The target is the CD-NTase-associated protein 12/Pycsar effector protein TIR domain-containing protein.

Target sequence: MKSSDVKNVQRVLKVLYRARDLLPFLDDRKRQQAPRPENIRKVFIVHGRNDTLKVSVARLLEKVNLKPIILHEQPNLGRTIIEKFLDYSDVAFAVILLTGDDRGGPAQDPPEKYRLRARQNVILELGYFIRALGRKRVAAIYQQDVEIPSDYSGVLFIPHDESGIWQLRLAKEIRASGIRVDLNKL

Starting nanobody, numbered sequentially along the chain: QVQLVESGGGLVQAGGSLKVSCAASGRTSSIDIMAWFRQAPGKEREFVSGIDRDGNTEYADSVKGRFTISRDNTKNTVSLQMDSLKPEDTAVYYCAASTIISPILSEEELYSYWGQGTQVTVSS

Predicted structure:
């Protein structure tokens, strides 16, 4: 087994262990329940390593009087991190940031053909929120040239553009999900 | 939409104590996290201490055990009690606030509201 094959197996195992740890908590969300009243303005931001984009999204949410939630990855404290994720995940909407943190592609392709990808943990959390909140209460913002997962039809995928039109598109999607948003605040 | 005003800075001898305070006004009910940052001449601004709405605190290693942050949600104030001051604590101290909910308080980019700062000078 080549060194690159071992690293790929280790990455897959890490994602599977994280998914296993989340499974008991997903059962409470099978019916896609409305958030508690104190959480009806909260929007969870799922992010990789791009600090600029997560802050830009948080600032947009603040402009329209929504409450952004940002959790940071922490090494080696998995139980505590998962418990905090679940404590903060009772929200009205989730915004997933697909940034070019990794490179990947079919194993048979040469490395120069690999494409930029979001981190696997971001994709796992995308799946979690789709099940927990429903597709109407999830949107993704992606950086140019980042591979977009094809299995998530029904979720709005918004390109991050320098003109800033992504802000209006995100705000409109949040409002369409039933959350009060005053677009004149943009 | 939120304004922050610091007070309480000044000159103090090494080993002494000083309390800086920050008053928030405007749409203060939306504030969740608040913090103190400081900037010494020629250095980058650094995190000192933070506190969330529930009273959870975080301290930079350089000030643990010497500094105490406190918050009054009714008066919308945050204070930093600084004991056993050293000349290395000399800096402009900035109050910062954000509406973002985060268990990690030390990340500067989370804070959208900033005060103008108050000078703390520790003489030897």
């Amino acid at each position: 087994m080549k060194s690159s094959d071992v690293k790929n197996v280790q990455r897959v195992l890490k994602v599977l262990y994280r998914a296993r740890d989340l499974l008991p908590f997903l059962d409470d969300r099978k019916r896609q329940q409305a958030p508690r009243p104190e959480n009806i303005r909260k929007v969870f931001i799922v992010h990789g390593r791009n600090d600029t984009l997560k802050v830009s999204v948080a600032r947009l949410l603040e402009k329209v009087n929504l409450k952004p939630i940002i959790l940071h990855e922490q090494p080696n404290l998995g139980r505590t991190i998962i418990e905090k994720f679940l404590d903060y995940s009772d929200v009205a909407f989730a915004v997933i940031l697909l940034t070019g943190d990794d490179r990947g592609g079919p194993a048979q392709d040469p490395p120069e053909k690999y494409r930029l990808r979001a981190r696997q943990n971001v994709i796992l959390e995308l799946g979690y929120f789709i099940r927990a909140l429903g597709r109407k209460r999830v949107a993704a913002i992606y950086q140019q040239d980042v591979e977009i997962p094809s299995d998530y039809s029904g979720v709005l995928f918004i390109p991050h553009d320098e003109s800033g039109i992504w802000q209006l598109r995100l705000a409109k999607e949040i409002r369409a999900s039933g959350i009060r948003v005053d677009l004149n605040k943009l | 939409q939120v304004q922050l005003v610091e007070s309480g800075g000044g000159l103090v001898q090494a080993g002494g104590s000083l309390k800086v305070s920050c008053a928030a006004s405007g749409r203060t009910s939306s504030i969740d996290i608040m913090a103190w940052f400081r900037q010494a001449p020629g250095k980058e601004r650094e995190f000192v201490s933070g506190i969330d709405r529930d009273g959870n605190t975080e301290y930079a290693d350089s000030v643990k055990g010497r500094f105490t942050i406190s918050r009054d949600n009714t008066k919308n104030t945050v204070s930093l009690q600084m004991d056993s001051l050293k000349p290395e604590d000399t800096a402009v101290y900035y109050c910062a606030a954000s509406t973002i909910i985060s268990p990690i308080l030390s990340e500067e980019e989370l804070y959208s509201y900033w005060g103008q700062g108050t000078q703390v000078t520790v003489s030897s």

Every structure and every verdict on binding here comes from computation rather than experiment.

We begin with I100G, in the binder's CDR3, which is predicted to impair binding. The isoleucine rests on a hydrophobic patch formed by the target's A58, P68 and I70. Glycine has no side chain to cover that patch, which probably explains why the variant has no reliable modelled pose. The starting design remains the current lead.

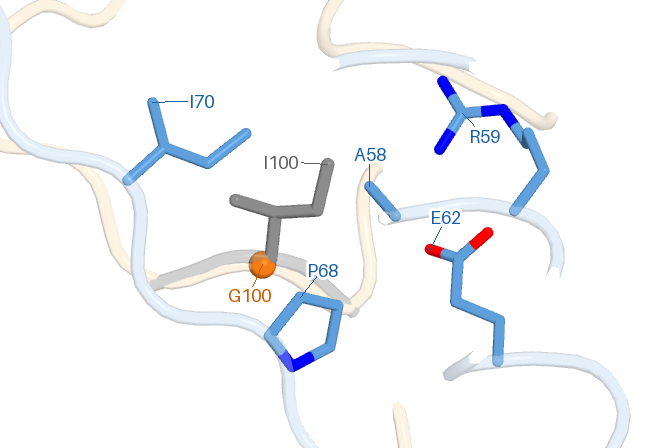
I100G is laid onto the earlier pose, with the old side chain gray, the new residue orange, and target residues including A58, P68 and I70 blue. Only one of the repeated predictions is pictured each time, with dashes for its possible hydrogen bonds; the description keeps to bonds found in a majority of the models.

Next come T99A and S112G, both in CDR3, and the pair is predicted to be deleterious. In the current lead, T99 hydrogen-bonds to the target's E62, while S112 lies against its R59. Both hydroxyls disappear, and the variant cannot be placed with confidence. Losing the bond to E62 is a plausible cause, though we cannot separate the two replacements.

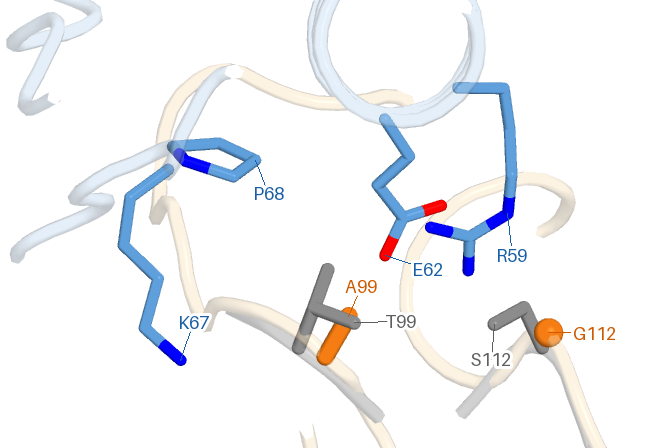
T99A and S112G are overlaid on the earlier pose beside target R59, E62 and K67.

At the same positions, T99S with S112Y is predicted to improve binding greatly. Serine keeps the hydrogen bond to target E62, and the tyrosine reaches across both R59 and E62, adding its own bond to the carboxylate. Elsewhere, binder E109 gains a salt bridge to target K54 and binder L110 settles on target I70, although CDR1 loses contacts with K67. Richer hydrogen bonding around E62 may contribute to the gain. This variant becomes the current lead.

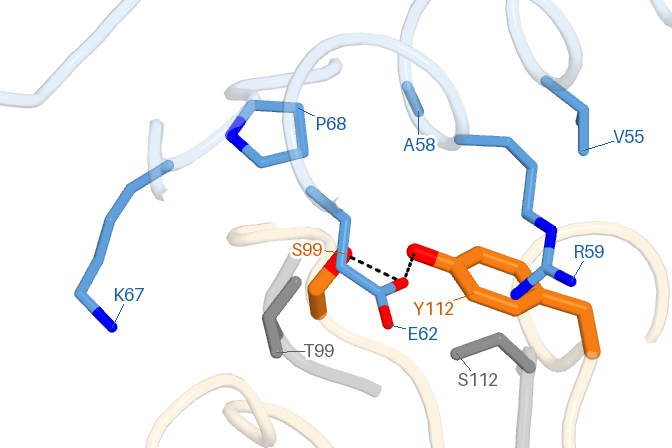
T99S and S112Y are shown with target A58, R59, E62 and K67.

The single CDR3 replacement I104S is predicted to be beneficial. In the current lead, the isoleucine only grazes target Q74 and K84, whereas serine sits against target H72. A small polar side chain may suit these polar surroundings better than a poorly buried hydrophobic one. We carry S104 forward.

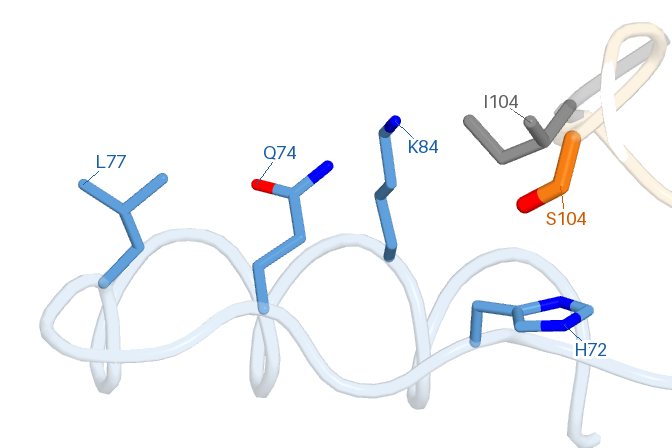
I104S appears among target H72, Q74, L77 and K84.

Now take I100V, S102T, P103D and E109G together, a CDR3 combination predicted to be helpful. The pose shifts, and valine covers target P68 and I70. Threonine keeps serine's hydrogen bond to the I70 backbone and adds packing there. Where proline lay on target L71 and Y88, aspartate keeps L71, hydrogen-bonds to H72 and forms a salt bridge with K84.

Glycine at 109 gives up bonds to target K54 and H72, but it also removes a negative charge from beside target D51. Better charge matching could explain the gain, though no single replacement can take the credit. All four enter the current lead.

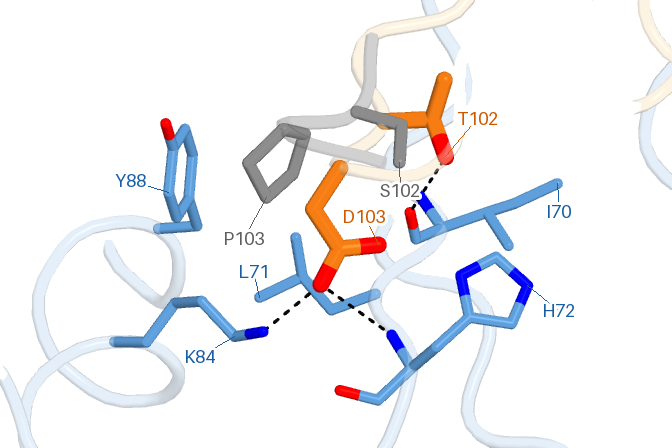
P103D and S102T are drawn with target I70, L71, H72, K84 and Y88.

Combining S99A with D103G is predicted to be very harmful. The serine hydroxyl that bonds to target E62 is gone, as is the carboxylate that engages target H72 and K84, and no dependable pose emerges. It seems likely that at least one of these polar anchors matters a great deal.

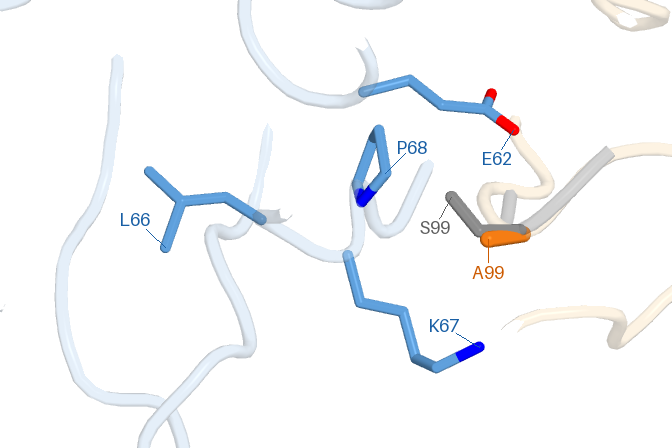
S99A is placed on the earlier pose near target E62, K67 and P68.

For V100I, T102S, D103E and Y112S, the prediction is severely impaired binding. Isoleucine touches more of the target than valine does, glutamate keeps the salt bridge to target K84, and S112 hydrogen-bonds to target E62. However, position 103 no longer nestles against target L71 and H72 or bonds to the histidine's side chain, and binder residues 102 and 110 loosen their hold on target I70. Keeping the charge at 103 is apparently not enough when the surrounding fit changes.

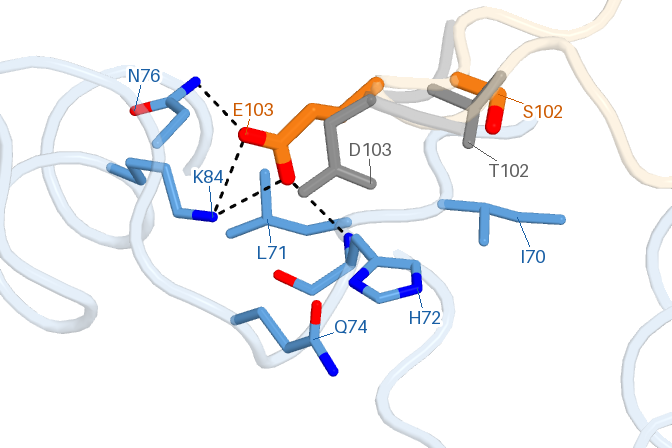
D103E and T102S are seen with target I70, L71, H72 and K84.

D32E in CDR1, paired with Y113F in CDR3, is predicted to be neutral. The longer glutamate forms a salt bridge with target K67, which aspartate only brushes, while phenylalanine loses tyrosine's faint contact with target E62. Meanwhile, the backbones of binder S30 and S99 lose their hydrogen bonds to K67, and binder R53 brings a positive charge near it. Gains and losses may cancel, and the current lead stands.

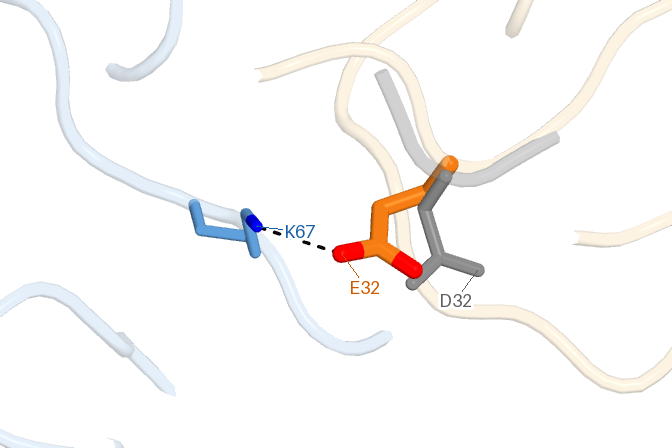
D32E is shown beside target K67.

The variant carrying G109E and Y112G is predicted to be strongly deleterious. It restores an acid that earlier sat near target D51 and removes the ring that leans on target E62. Charge repulsion or lost packing might be involved, but without a trustworthy pose we cannot assign the blame.

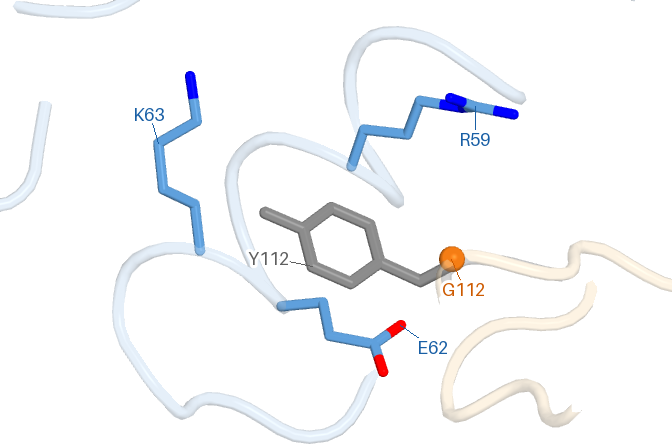
Y112G is superimposed on the earlier pose with target R59, E62 and K63.

Now S30R in CDR1 joins S99D, D103A and Y111E in CDR3, and together they are predicted to impair binding sharply. No convincing pose is found, so we reason from the current lead. There, S30 bonds to target K67 through its backbone, and Y111 has no lasting contact. Aspartate at 99 would face the like-charged target E62, and alanine at 103 cannot pair with target K84, so either could be costly.

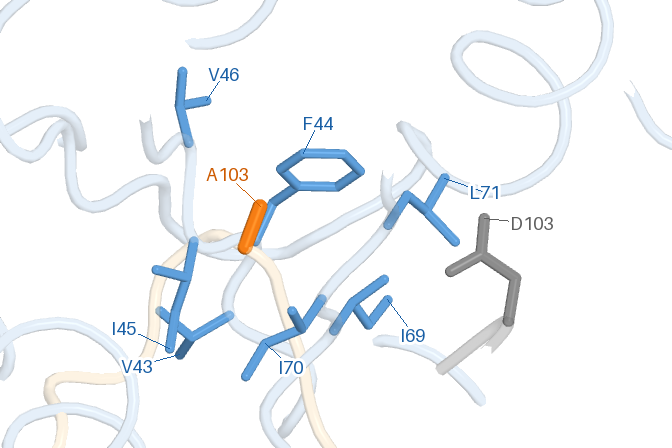
D103A is laid onto the earlier pose, with target residues including I69, I70 and L71.

R27N in CDR1 with I101V in CDR3 is predicted to be harmless, though no improvement. Asparagine loses arginine's contact with target N65 but also removes a positive charge near target K185. Valine no longer reaches target K42, yet still sits against K67, I69 and Y88 and keeps the backbone hydrogen bonds to P68 and I70. That strand-like pairing seems to accept either beta-branched residue. Neither replacement is kept.

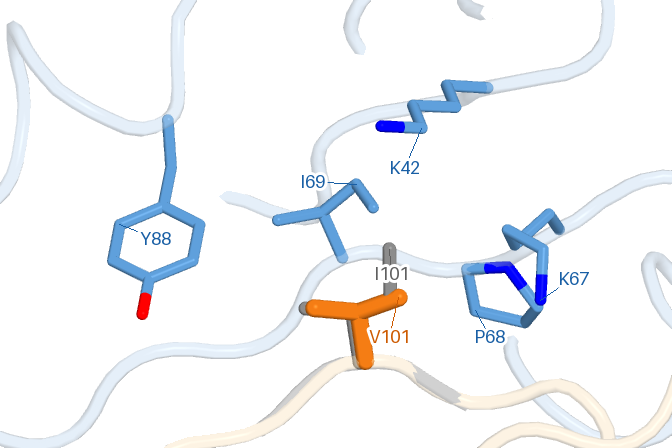
I101V is surrounded by target K42, K67, P68, I69 and Y88.

In CDR2, G55L is predicted to leave binding about the same. Neither glycine nor leucine makes persistent contact with the target, so the added bulk presumably has nothing to act on. We keep the glycine.

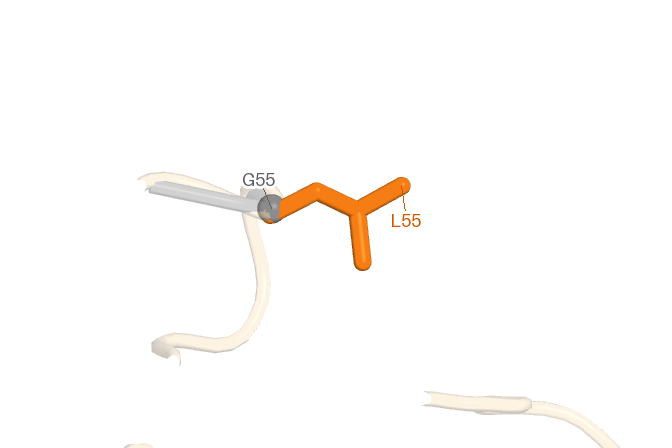
G55L is shown with no target residue near enough to draw.

The CDR3 set V100F, S104R, G109S and Y111F is predicted to be highly harmful. In a shifted pose, F100 meets target A58 and P68 but leaves I70. Arginine still lies against target H72, S109 only skims target D51 and V55, and position 111 stays out of contact. Binder L110 also loses I70, and I101 loses target K42. The ring at 100 may be too bulky for its patch, although the other replacements could contribute.

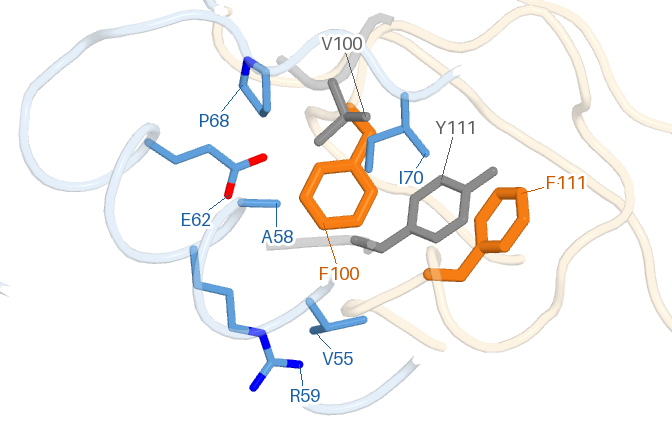
V100F and Y111F appear with target A58, E62, P68 and I70.

With S99Q and V100I, binding is predicted to be greatly impaired. The pose moves, and neither new residue holds on to the target, so the bonds from 99 to target E62 and K67 and the packing of 100 on target P68 and I70 all vanish. Because isoleucine is accommodated in earlier leads, the long glutamine is the likelier culprit, though it is not tested alone.

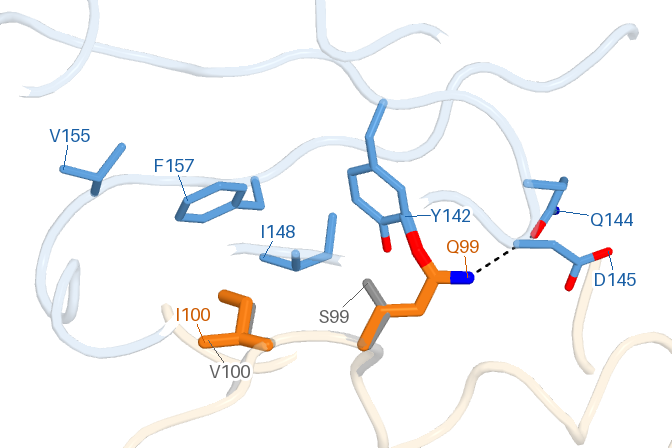
S99Q and V100I are shown with the old binder laid onto the new pose, near target Y142, Q144, I148 and F157.

Pairing S104N with Y112G is predicted to improve binding. Asparagine lies against target H72 as serine does, while glycine gives up the tyrosine's packing on target E62, so these contacts alone do not explain the gain. Nearby, binder S98 and the backbone of L110 gain hydrogen bonds to target R59, although L110 leaves I70 and S99 loses its backbone bond to K67. Perhaps removing the ring lets the loop settle around R59. Both replacements are kept.

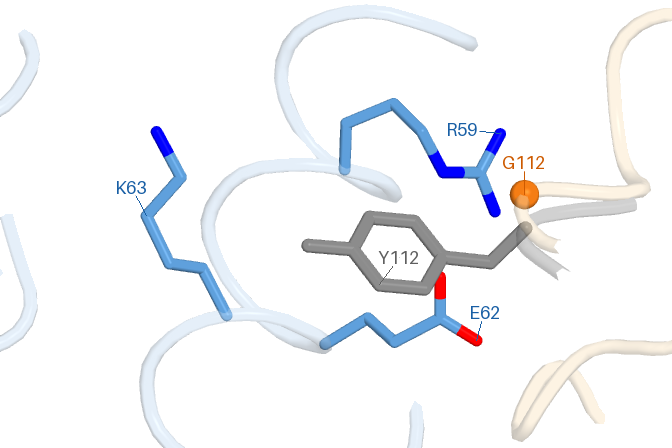
Y112G is drawn next to target R59, E62 and K63.

T102W with Y113K, both in CDR3, is predicted to be severely deleterious. In the current lead, T102 bonds to the backbone of target I70, and Y113 now rests on target E62. Tryptophan removes the hydroxyl and may crowd the target strand. Lysine could in principle pair with E62, but there is no credible pose to support that. We keep neither.

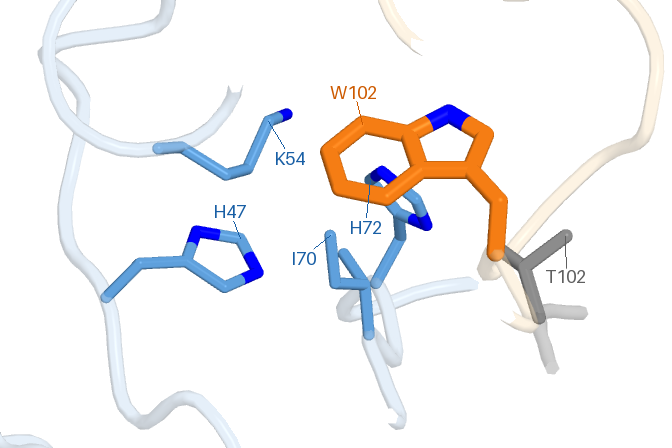
T102W is overlaid on the earlier pose among target H47, K54, I70 and H72.

The best design overall is therefore the variant that adds S104N and Y112G. Relative to the start, it carries T99S, I100V, S102T, P103D, I104N, E109G and S112G, and it is predicted to bind far better, with a confidently modelled interface.

Final sequence: QVQLVESGGGLVQAGGSLKVSCAASGRTSSIDIMAWFRQAPGKEREFVSGIDRDGNTEYADSVKGRFTISRDNTKNTVSLQMDSLKPEDTAVYYCAASSVITDNLSEEGLYGYWGQGTQVTVSS

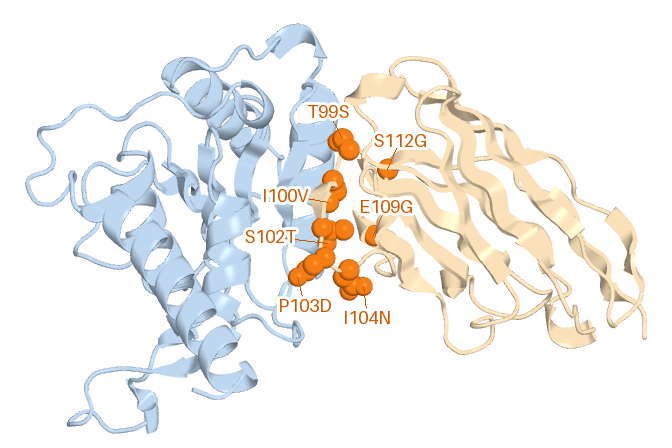
The whole final complex has the target in pale blue and the binder in pale orange, with side chains that differ from the start as orange spheres.

So what does this target want? The predictions favor a CDR3 that pairs its backbone with the target strand at P68 and I70, using valine or isoleucine at binder positions 100 and 101. Around that core they favor compact polar residues: serine at 99 for target E62, threonine at 102 for the I70 backbone, aspartate at 103 for H72 and K84, and serine or asparagine at 104 against H72. Glycine at 109 keeps an acid away from target D51, while 112 accepts tyrosine or glycine depending on its neighbours. The replacements tried in CDR1 and CDR2 bring no predicted gain.

The predictions argue most directly against stripping the side chain from 100. With less certainty, because the replacements come in groups, they also disfavor large aromatics at 100 or 102, losing the hydroxyl at 99, removing or lengthening the acid at 103, and returning an acid to 109.